Mutating a nanobody against sirohydrochlorin cobaltochelatase

The target was sirohydrochlorin cobaltochelatase from Gammaproteobacteria: MSNSLLLVAHGSRRESSNDEVRHVAMQLQQQLNKPDIEVYCAFLELASPSIAEGLKHCIETGTQQVTVLPYFLSAGRHVSTDIPAIIKEVQALYPDVDIQIIPHLGAATAIPEVLAQLTIKRINASLSSTQKPENIC

The starting nanobody, numbered sequentially along its chain: QVQLQESGGGLVQAGGSLRLSCAASGTLSKYDLIGWYRQAPGKQREWVAGILISGTIFYADFVKGRFTISRDNAKNTVFLQMNSLKPEDTAVYYCNRPDMKWGARPDPWGKGTQVTVSS

Structure prediction before any mutation:
Amino acid sequence: MSNSLLLVAHGSRRESSNDEVRHVAMQLQQQLNKPDIEVYCAFLELASPSIAEGLKHCIETGTQQVTVLPYFLSAGRHVSTDIPAIIKEVQALYPDVDIQIIPHLGAATAIPEVLAQLTIKRINASLSSTQKPENIC
Amino acid sequence: QVQLQESGGGLVQAGGSLRLSCAASGTLSKYDLIGWYRQAPGKQREWVAGILISGTIFYADFVKGRFTISRDNAKNTVFLQMNSLKPEDTAVYYCNRPDMKWGARPDPWGKGTQVTVSS
């Protein structure tokens, strides 16, 4: 495996929330369907592995580069400051590994389209339910 | 090292039911999402359902309540109850357990168990 993708989330005391993120990482691995890309996930706080632990794990598998993907909807302090600071600290310990951060999920140009599709699906279900009882009766 | 063995496939008429079994040998961690995948002829393998030892369950959207995953901790076995089967459910069904903590890639695939739904 020559490339690692580290999906990074905030973390939660509610472990079921962390399991949802881990499941997203599994689905992403399947969707990518690339034998040269290995997907991992990590958490800024409150859950294992930490981002530093996740980065170290990627490096110890012998990866040539690590891409960090922030699973955040907005670029708050965590995306703009906290995650980059952790990356800088780990990069200093492993100067020969290429660690790159890419834009957070919320910066993706496809997000408004996804939101629209979710809204249309709900509106269509609501119209069916409201009109169907009246139309039948 | 966890080893998995699928069983329970067979031939069934549309509308019928089957119960698949996945027997696990070895210790599952709280991060192992043990569950089911399927592959129809000429199609990509797709995820069906998974369960954690905590009892948290995930289903693929196409399941739509027709399939139920469950776990018998005493026998270290995971079941997929498949009801209201359709010809489109015809596939080889595989059990697997991706480790959700340290990697998302499933383990190497076993032989699977064939499910055939006749019209």
């Amino acid at each position: 495996m020559s490339n690692s993708l580290l999906l990074v989330a905030h973390g939660s005391r509610r472990e079921s929330s962390n399991d949802e993120v881990r499941h997203v990482a599994m689905q992403l691995q399947q969707q990518l369907n690339k034998p040269d890309i290995e997907v991992y996930c990590a958490f800024l706080e409150l859950a294992s592995p930490s981002i530093a632990e996740g980065l170290k794990h990627c490096i110890e598998t012998g990866t040539q580069q690590v891409t960090v993907l922030p699973y955040f909807l907005s670029a708050g302090r965590h995306v703009s400051t906290d995650i980059p600071a952790i990356i800088k600290e780990v990069q200093a310990l492993y100067p020969d590994v290429d660690i790159q951060i890419i834009p957070h999920l919320g910066a993706a140009t496809a997000i408004p389209e996804v939101l629209a599709q979710l809204t249309i699906k709900r509106i269509n279900a609501s119209l069916s339910s409201t009109q169907k009882p009246e139309n039948i009766c | 090292q966890v080893q998995l063995q699928e069983s329970g496939g067979g031939l069934v008429q549309a509308g019928g039911s089957l119960r698949l079994s996945c027997a696990a040998s070895g210790t599952l961690s709280k991060y192992d999402l043990i569950g089911w995948y399927r592959q129809a002829p000429g199609k990509q393998r797709e995820w069906v359902a998974g369960i954690l030892i905590s009892g948290t369950i995930f289903y693929a959207d196409f399941v739509k309540g027709r399939f139920t995953i469950s776990r018998d901790n005493a026998k270290n076995t995971v079941f997929l109850q498949m009801n209201s089967l359709k010809p489109e459910d015809t596939a080889v069904y595989y059990c697997n357990r991706p480790d959700m903590k340290w990697g998302a890639r499933p383990d190497p695939w076993g032989k699977g168990t064939q499910v055939t739904v006749s019209s």

All structures and binding effects here came from computation, not from measurement.

1. We began with F58Q/P106R. In the binder's CDR2, F58 lay against target helix residues D19, E20 and H23, while P106 in CDR3 made no lasting contact. The candidate came out far behind in the prediction, with no reliable pose. Losing the ring may have cost packing, although either mutation could have been responsible.

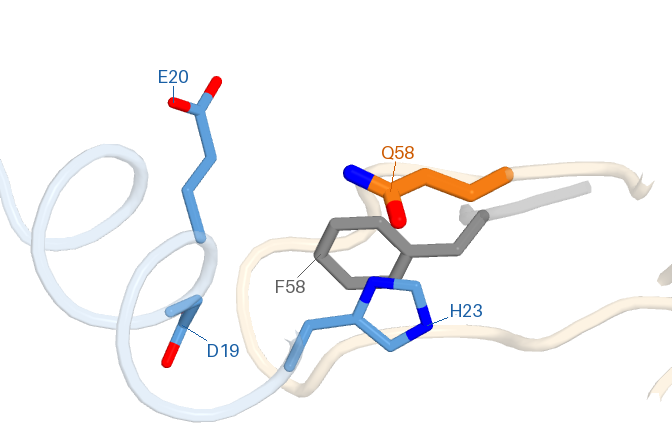
F58Q overlaid on the earlier pose beside target D19, E20 and H23, with the old side chain gray, the new one orange and target residues blue. In every panel, a dashed line is a polar contact in that particular model; a bond that most other predictions lack is treated as absent in the text.

2. Y31N/W102L replaced a CDR1 tyrosine touching target R22 and a CDR3 tryptophan touching target P49 and H57. Predicted binding was sharply reduced. The binder could not be placed with confidence, perhaps because smaller side chains covered less than the rings had.

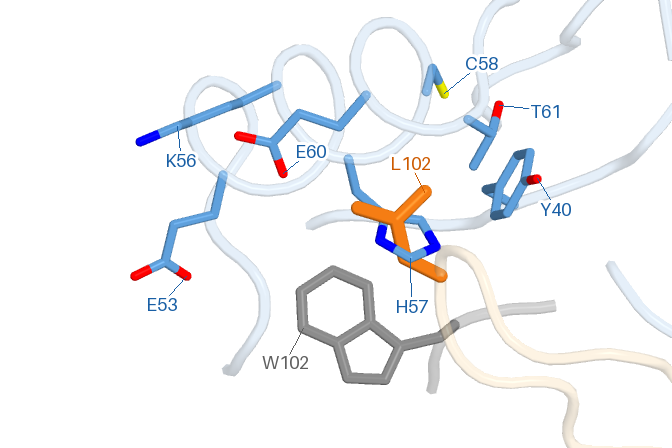
W102L overlaid on the earlier pose, near target Y40, E53 and H57.

3. M100F changed a single CDR3 residue, which rested on target R22 and H23. It was inferior by the score. The phenylalanine kept both neighbors and added target D19 and M26, so touching more did not help. A rigid ring may have fitted less comfortably than flexible methionine.

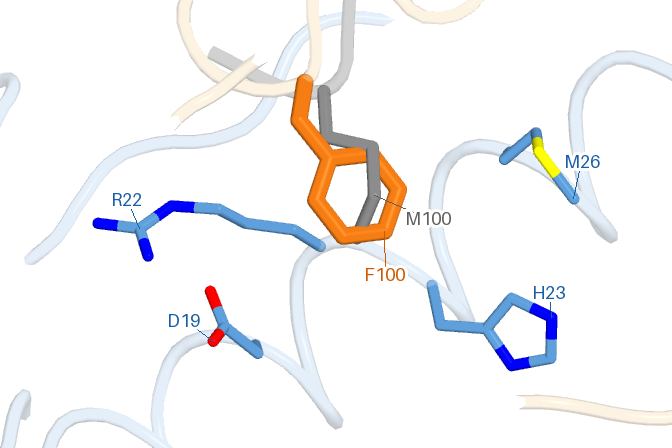
M100F with target D19, R22, H23 and M26.

4. Next came L33Y/R105S. L33 in CDR1 touched target M26, and R105 in CDR3 formed a salt bridge with target E38 and hydrogen bonds to the backbone of K34 and I37. The pair was predicted to be strongly deleterious. No dependable pose emerged, leaving crowding by tyrosine and loss of arginine's reach as possible causes.

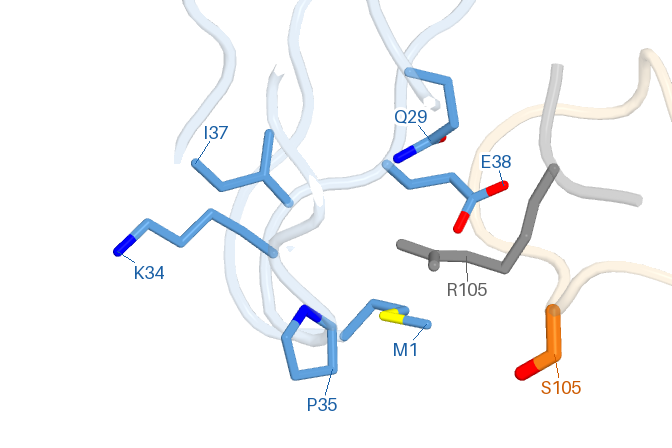
R105S overlaid on the earlier pose, near target Q29, K34, I37 and E38.

5. M100N returned to the methionine lying on target R22 and H23. This candidate fell far behind in the prediction and had no convincing pose. A short, polar amide probably could not replace nonpolar packing against the helix.

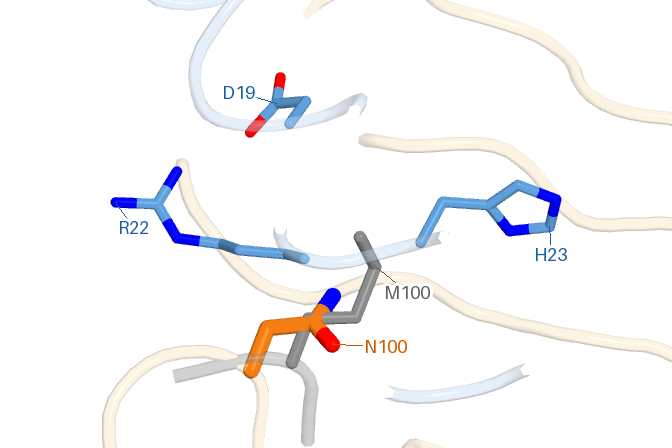
M100N with target D19, R22 and H23.

6. F58I/G103D altered the ring over target D19, E20 and H23, and a CDR3 glycine that grazed target V39 and Y40. It was greatly inferior by the score, and its placement was uncertain. Isoleucine lacks a flat face, and aspartate brings charge near target E38; either might have mattered.

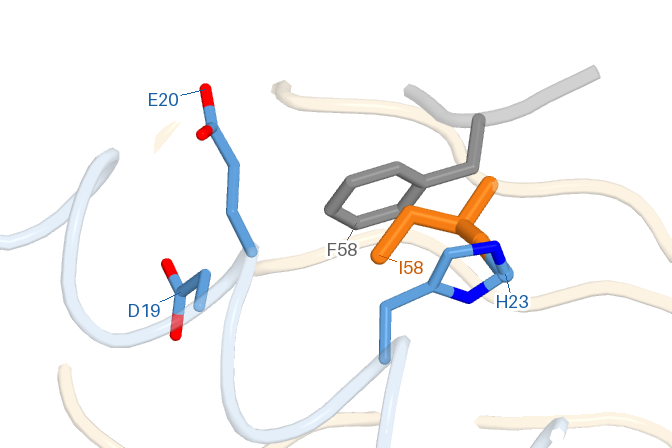
F58I with target D19, E20 and H23.

7. In Y31Q/L52R, the old tyrosine had touched target R22, and the old CDR2 leucine target D19. Predicted binding was much reduced. Although arginine could in principle pair with aspartate, no trustworthy pose appeared. Giving up packing for polar groups may have been costly at either site.

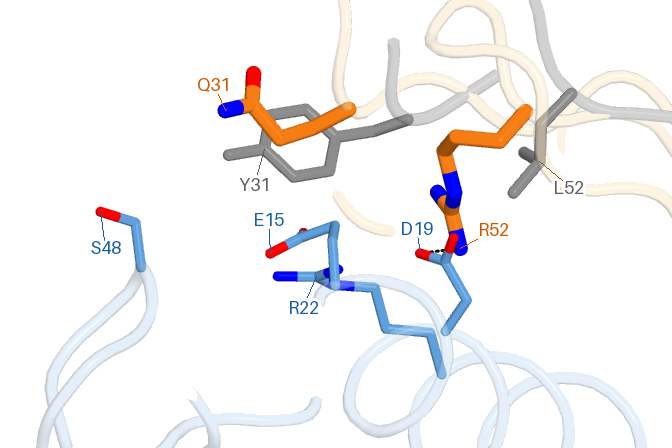
L52R and Y31Q with target E15, D19, R22 and S48.

8. L52F/M100L changed the leucine on target D19 and the methionine on target R22 and H23. It came out ahead in the prediction and became the baseline. F52 covered target D19 and R22, while L100 met R22 and M26. Binder S54 and T56 gained hydrogen bonds to target D19, and binder Y31 reached target S48, though binder L33 and A104 left target M26. The pair seemingly reseated the loops on the helix, but the credit could not be divided.

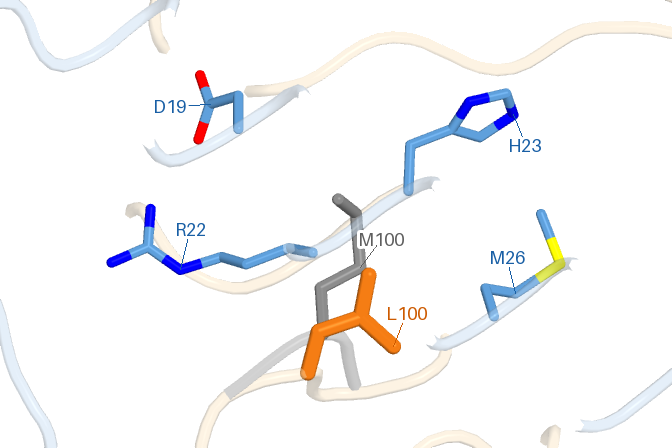
M100L with target D19, R22, H23 and M26.

9. G103P replaced the glycine skimming target strand residues E38, V39 and Y40. The mutation was predicted to be severely deleterious, with no credible pose. Proline restricts the backbone and removes its amide hydrogen, which may have kept CDR3 from settling along the strand.

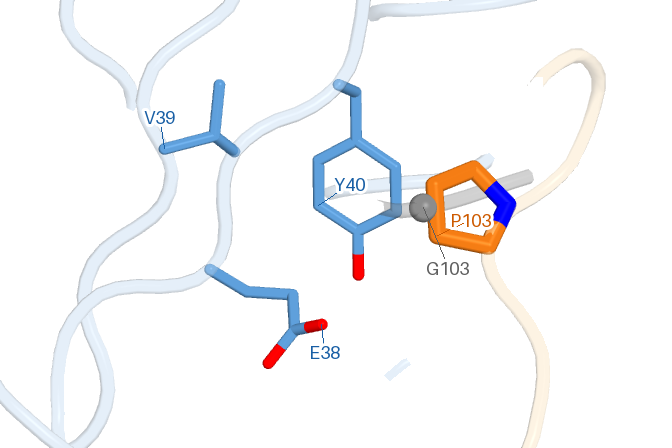
G103P with target E38, V39 and Y40.

10. F52L/W102F changed the ring on target D19 and R22 and the tryptophan on target P49 and H57. The candidate finished far behind in the prediction. F102 kept both partners, but L52 touched only D19. The hydrogen bonds from binder S54 and T56 vanished, as did Y31's contact with target S48, while binder L33 and A104 returned to target M26. This reversal suggested that F52 supported the CDR2 hydrogen bonds, though the smaller ring at 102 may also have hurt.

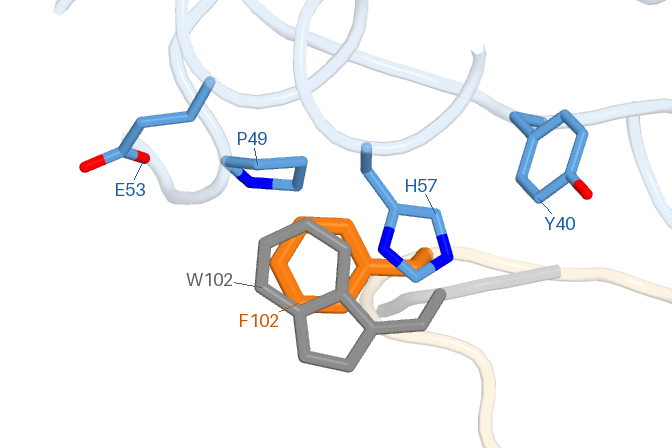
W102F with target Y40, P49, E53 and H57.

11. T56S removed a methyl group from a CDR2 residue that touched and hydrogen-bonded to target D19. Predicted binding was improved, and this became the baseline. Serine kept both interactions; binder L33 regained target M26, and binder K101 left target P49. Perhaps the smaller side chain eased the fit, but the contacts offered no clear explanation.

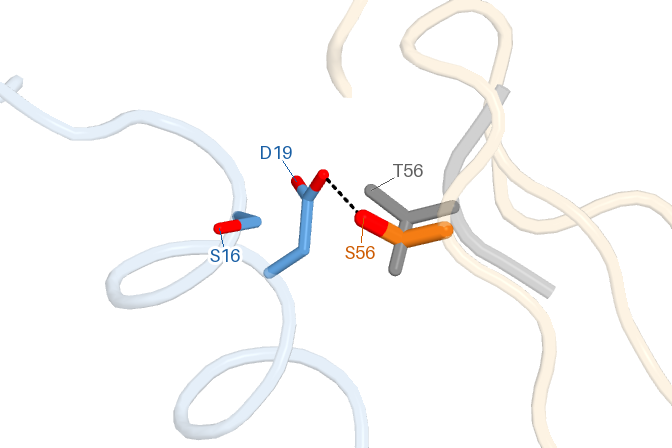
T56S with target S16 and D19.

12. F58Y/P98V changed the ring now resting on target E20 and H23, and a CDR3 proline that only brushed target M26. It was superior by the score and was carried forward. Y58 stayed on H23 and hydrogen-bonded to the E20 backbone, and V98 settled against M26, while binder R105 lost a hydrogen bond to the backbone of target P35. Either the new hydroxyl or the added nonpolar contact could have helped.

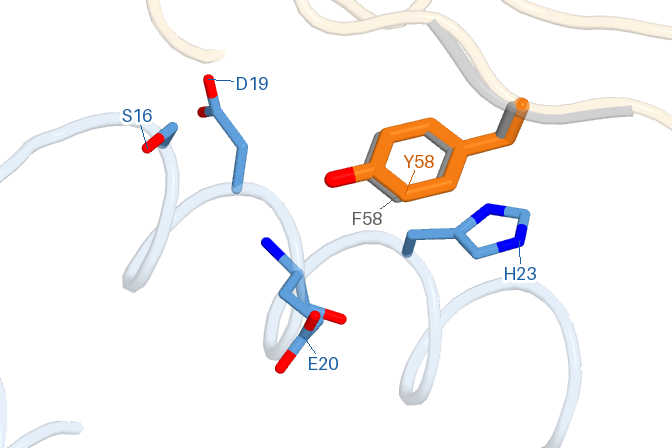
F58Y with target S16, D19, E20 and H23.

13. A104V enlarged a CDR3 alanine that touched target Q29 and V39 and shared a backbone-to-backbone hydrogen bond with V39. It was predicted to be deleterious. Valine added target A25 and M26 but lost that bond. Binder V98 and L100 also left M26, and framework residue W47 left target Q27. The branched side chain probably wedged the loop away.

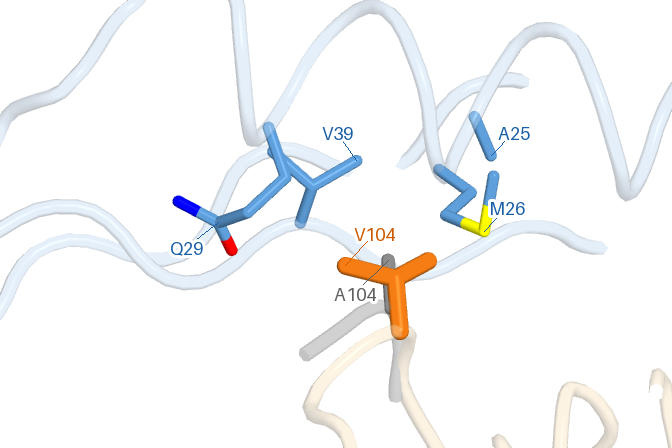
A104V with target A25, M26, Q29 and V39.

14. I34V/K101G shortened a CDR1 residue with no persistent target contact and a CDR3 lysine that grazed target C41 and P49. Predicted binding was reduced. Neither new residue held a contact. Binder F52 gained target H23, and binder W102 and R105 gained hydrogen bonds, but binder W47, L100 and W102 lost target Q27, M26 and P49, respectively. An indirect change in loop support or flexibility seemed plausible.

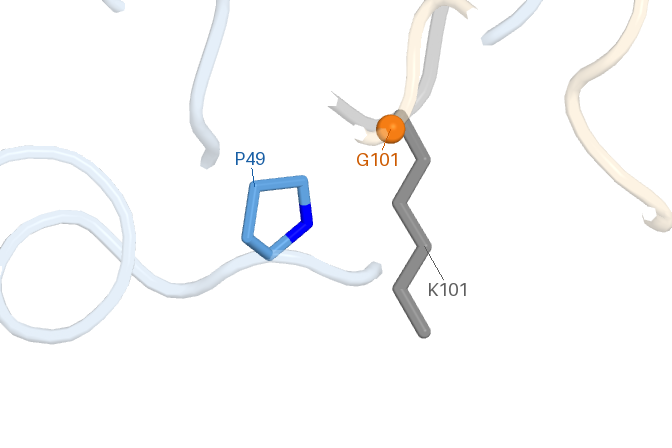
K101G with target P49.

15. W102H/R105L replaced the tryptophan on target P49 and H57, and the arginine that touched target Q29, paired with E38 and bonded to the K34 and I37 backbone. The pair was predicted to be roughly neutral, so the baseline stayed. H102 kept only H57, L105 lay against Q29 and E38 without polar bonds, and binder L100 left target M26. Arginine's network was apparently dispensable here, perhaps because exposed polar bonds compete with water.

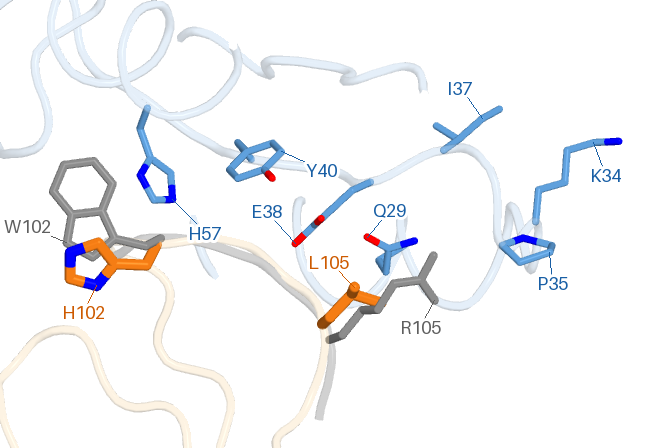
R105L and W102H with target Q29, K34, I37, E38 and H57.

16. L100H changed the leucine nestled against target R22 and M26. It was far inferior by the score. Histidine kept both neighbors and added a hydrogen bond to the R22 backbone. Binder F52 gained target H23, binder A104 traded target Q29 for A25, and binder V98 left target M26. As with phenylalanine and asparagine, the result suggested a site suited to nonpolar, nonaromatic side chains.

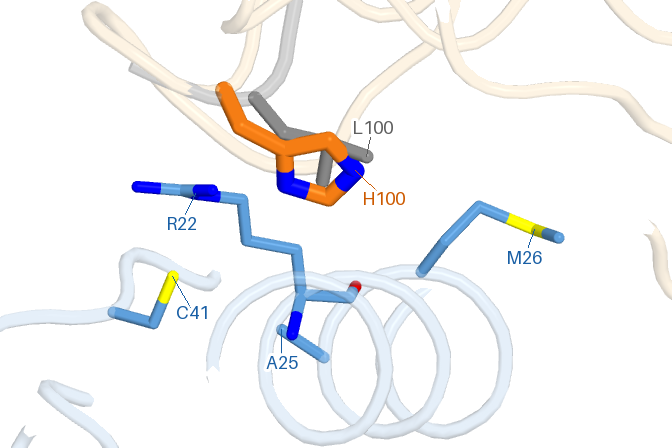
L100H with target R22, A25, M26 and C41.

17. Y58F/G103S changed the tyrosine that touched target H23 and bonded to the E20 backbone, and the glycine skirting target V39 and Y40. Predicted binding was essentially unchanged, and the baseline remained. F58 covered target D19, E20 and H23, while S103 still made only glancing contact. Binder K30 gained a salt bridge to target E15, and binder W102 a backbone hydrogen bond with target H57. The hydroxyl at 58 seemed optional, unless these gains masked its loss.

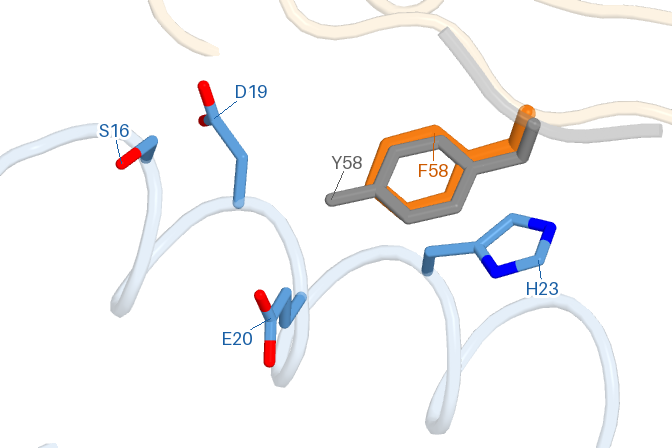
Y58F with target S16, D19, E20 and H23.

The best design was candidate 12, carrying L52F/T56S/F58Y/P98V/M100L. It came out far ahead of the start in the prediction, with a confidently modelled interface.

Its sequence was: QVQLQESGGGLVQAGGSLRLSCAASGTLSKYDLIGWYRQAPGKQREWVAGIFISGSIYYADFVKGRFTISRDNAKNTVFLQMNSLKPEDTAVYYCNRVDLKWGARPDPWGKGTQVTVSS

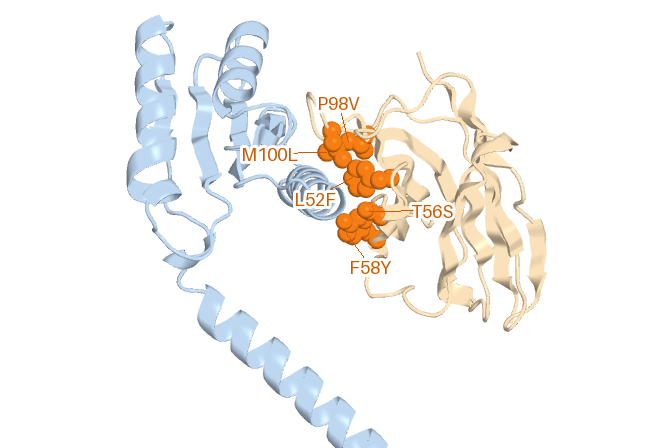
The final complex, with the target pale blue, the binder pale orange and side chains that differ from the start as orange spheres.

So what did this target want? The predictions favored close packing along its helix from D19 to Q27. Around target D19 and R22, they favored phenylalanine at binder 52, flanked by hydrogen-bonding serines at 54 and 56. Binder 58 did well with either tyrosine or phenylalanine over target H23. Target M26 gathered binder L33, W47, V98 and L100, and binder Y31 rested on target R22.

At the target's strand, the predictions favored a small alanine at binder 104, preserving the backbone bond to target V39, with glycine or serine at 103. Binder W102 and R105 extended the interface to target H57 and E38, although histidine and leucine were tolerated there together.

The predictions argued against polar or aromatic residues at binder 100, proline at 103 and valine at 104. Replacing the rings at 31 or 58 with nonaromatic residues also fared badly, though only alongside other mutations. Overall, they favored side chains that fitted without displacing their neighbors over those that simply touched more of the target.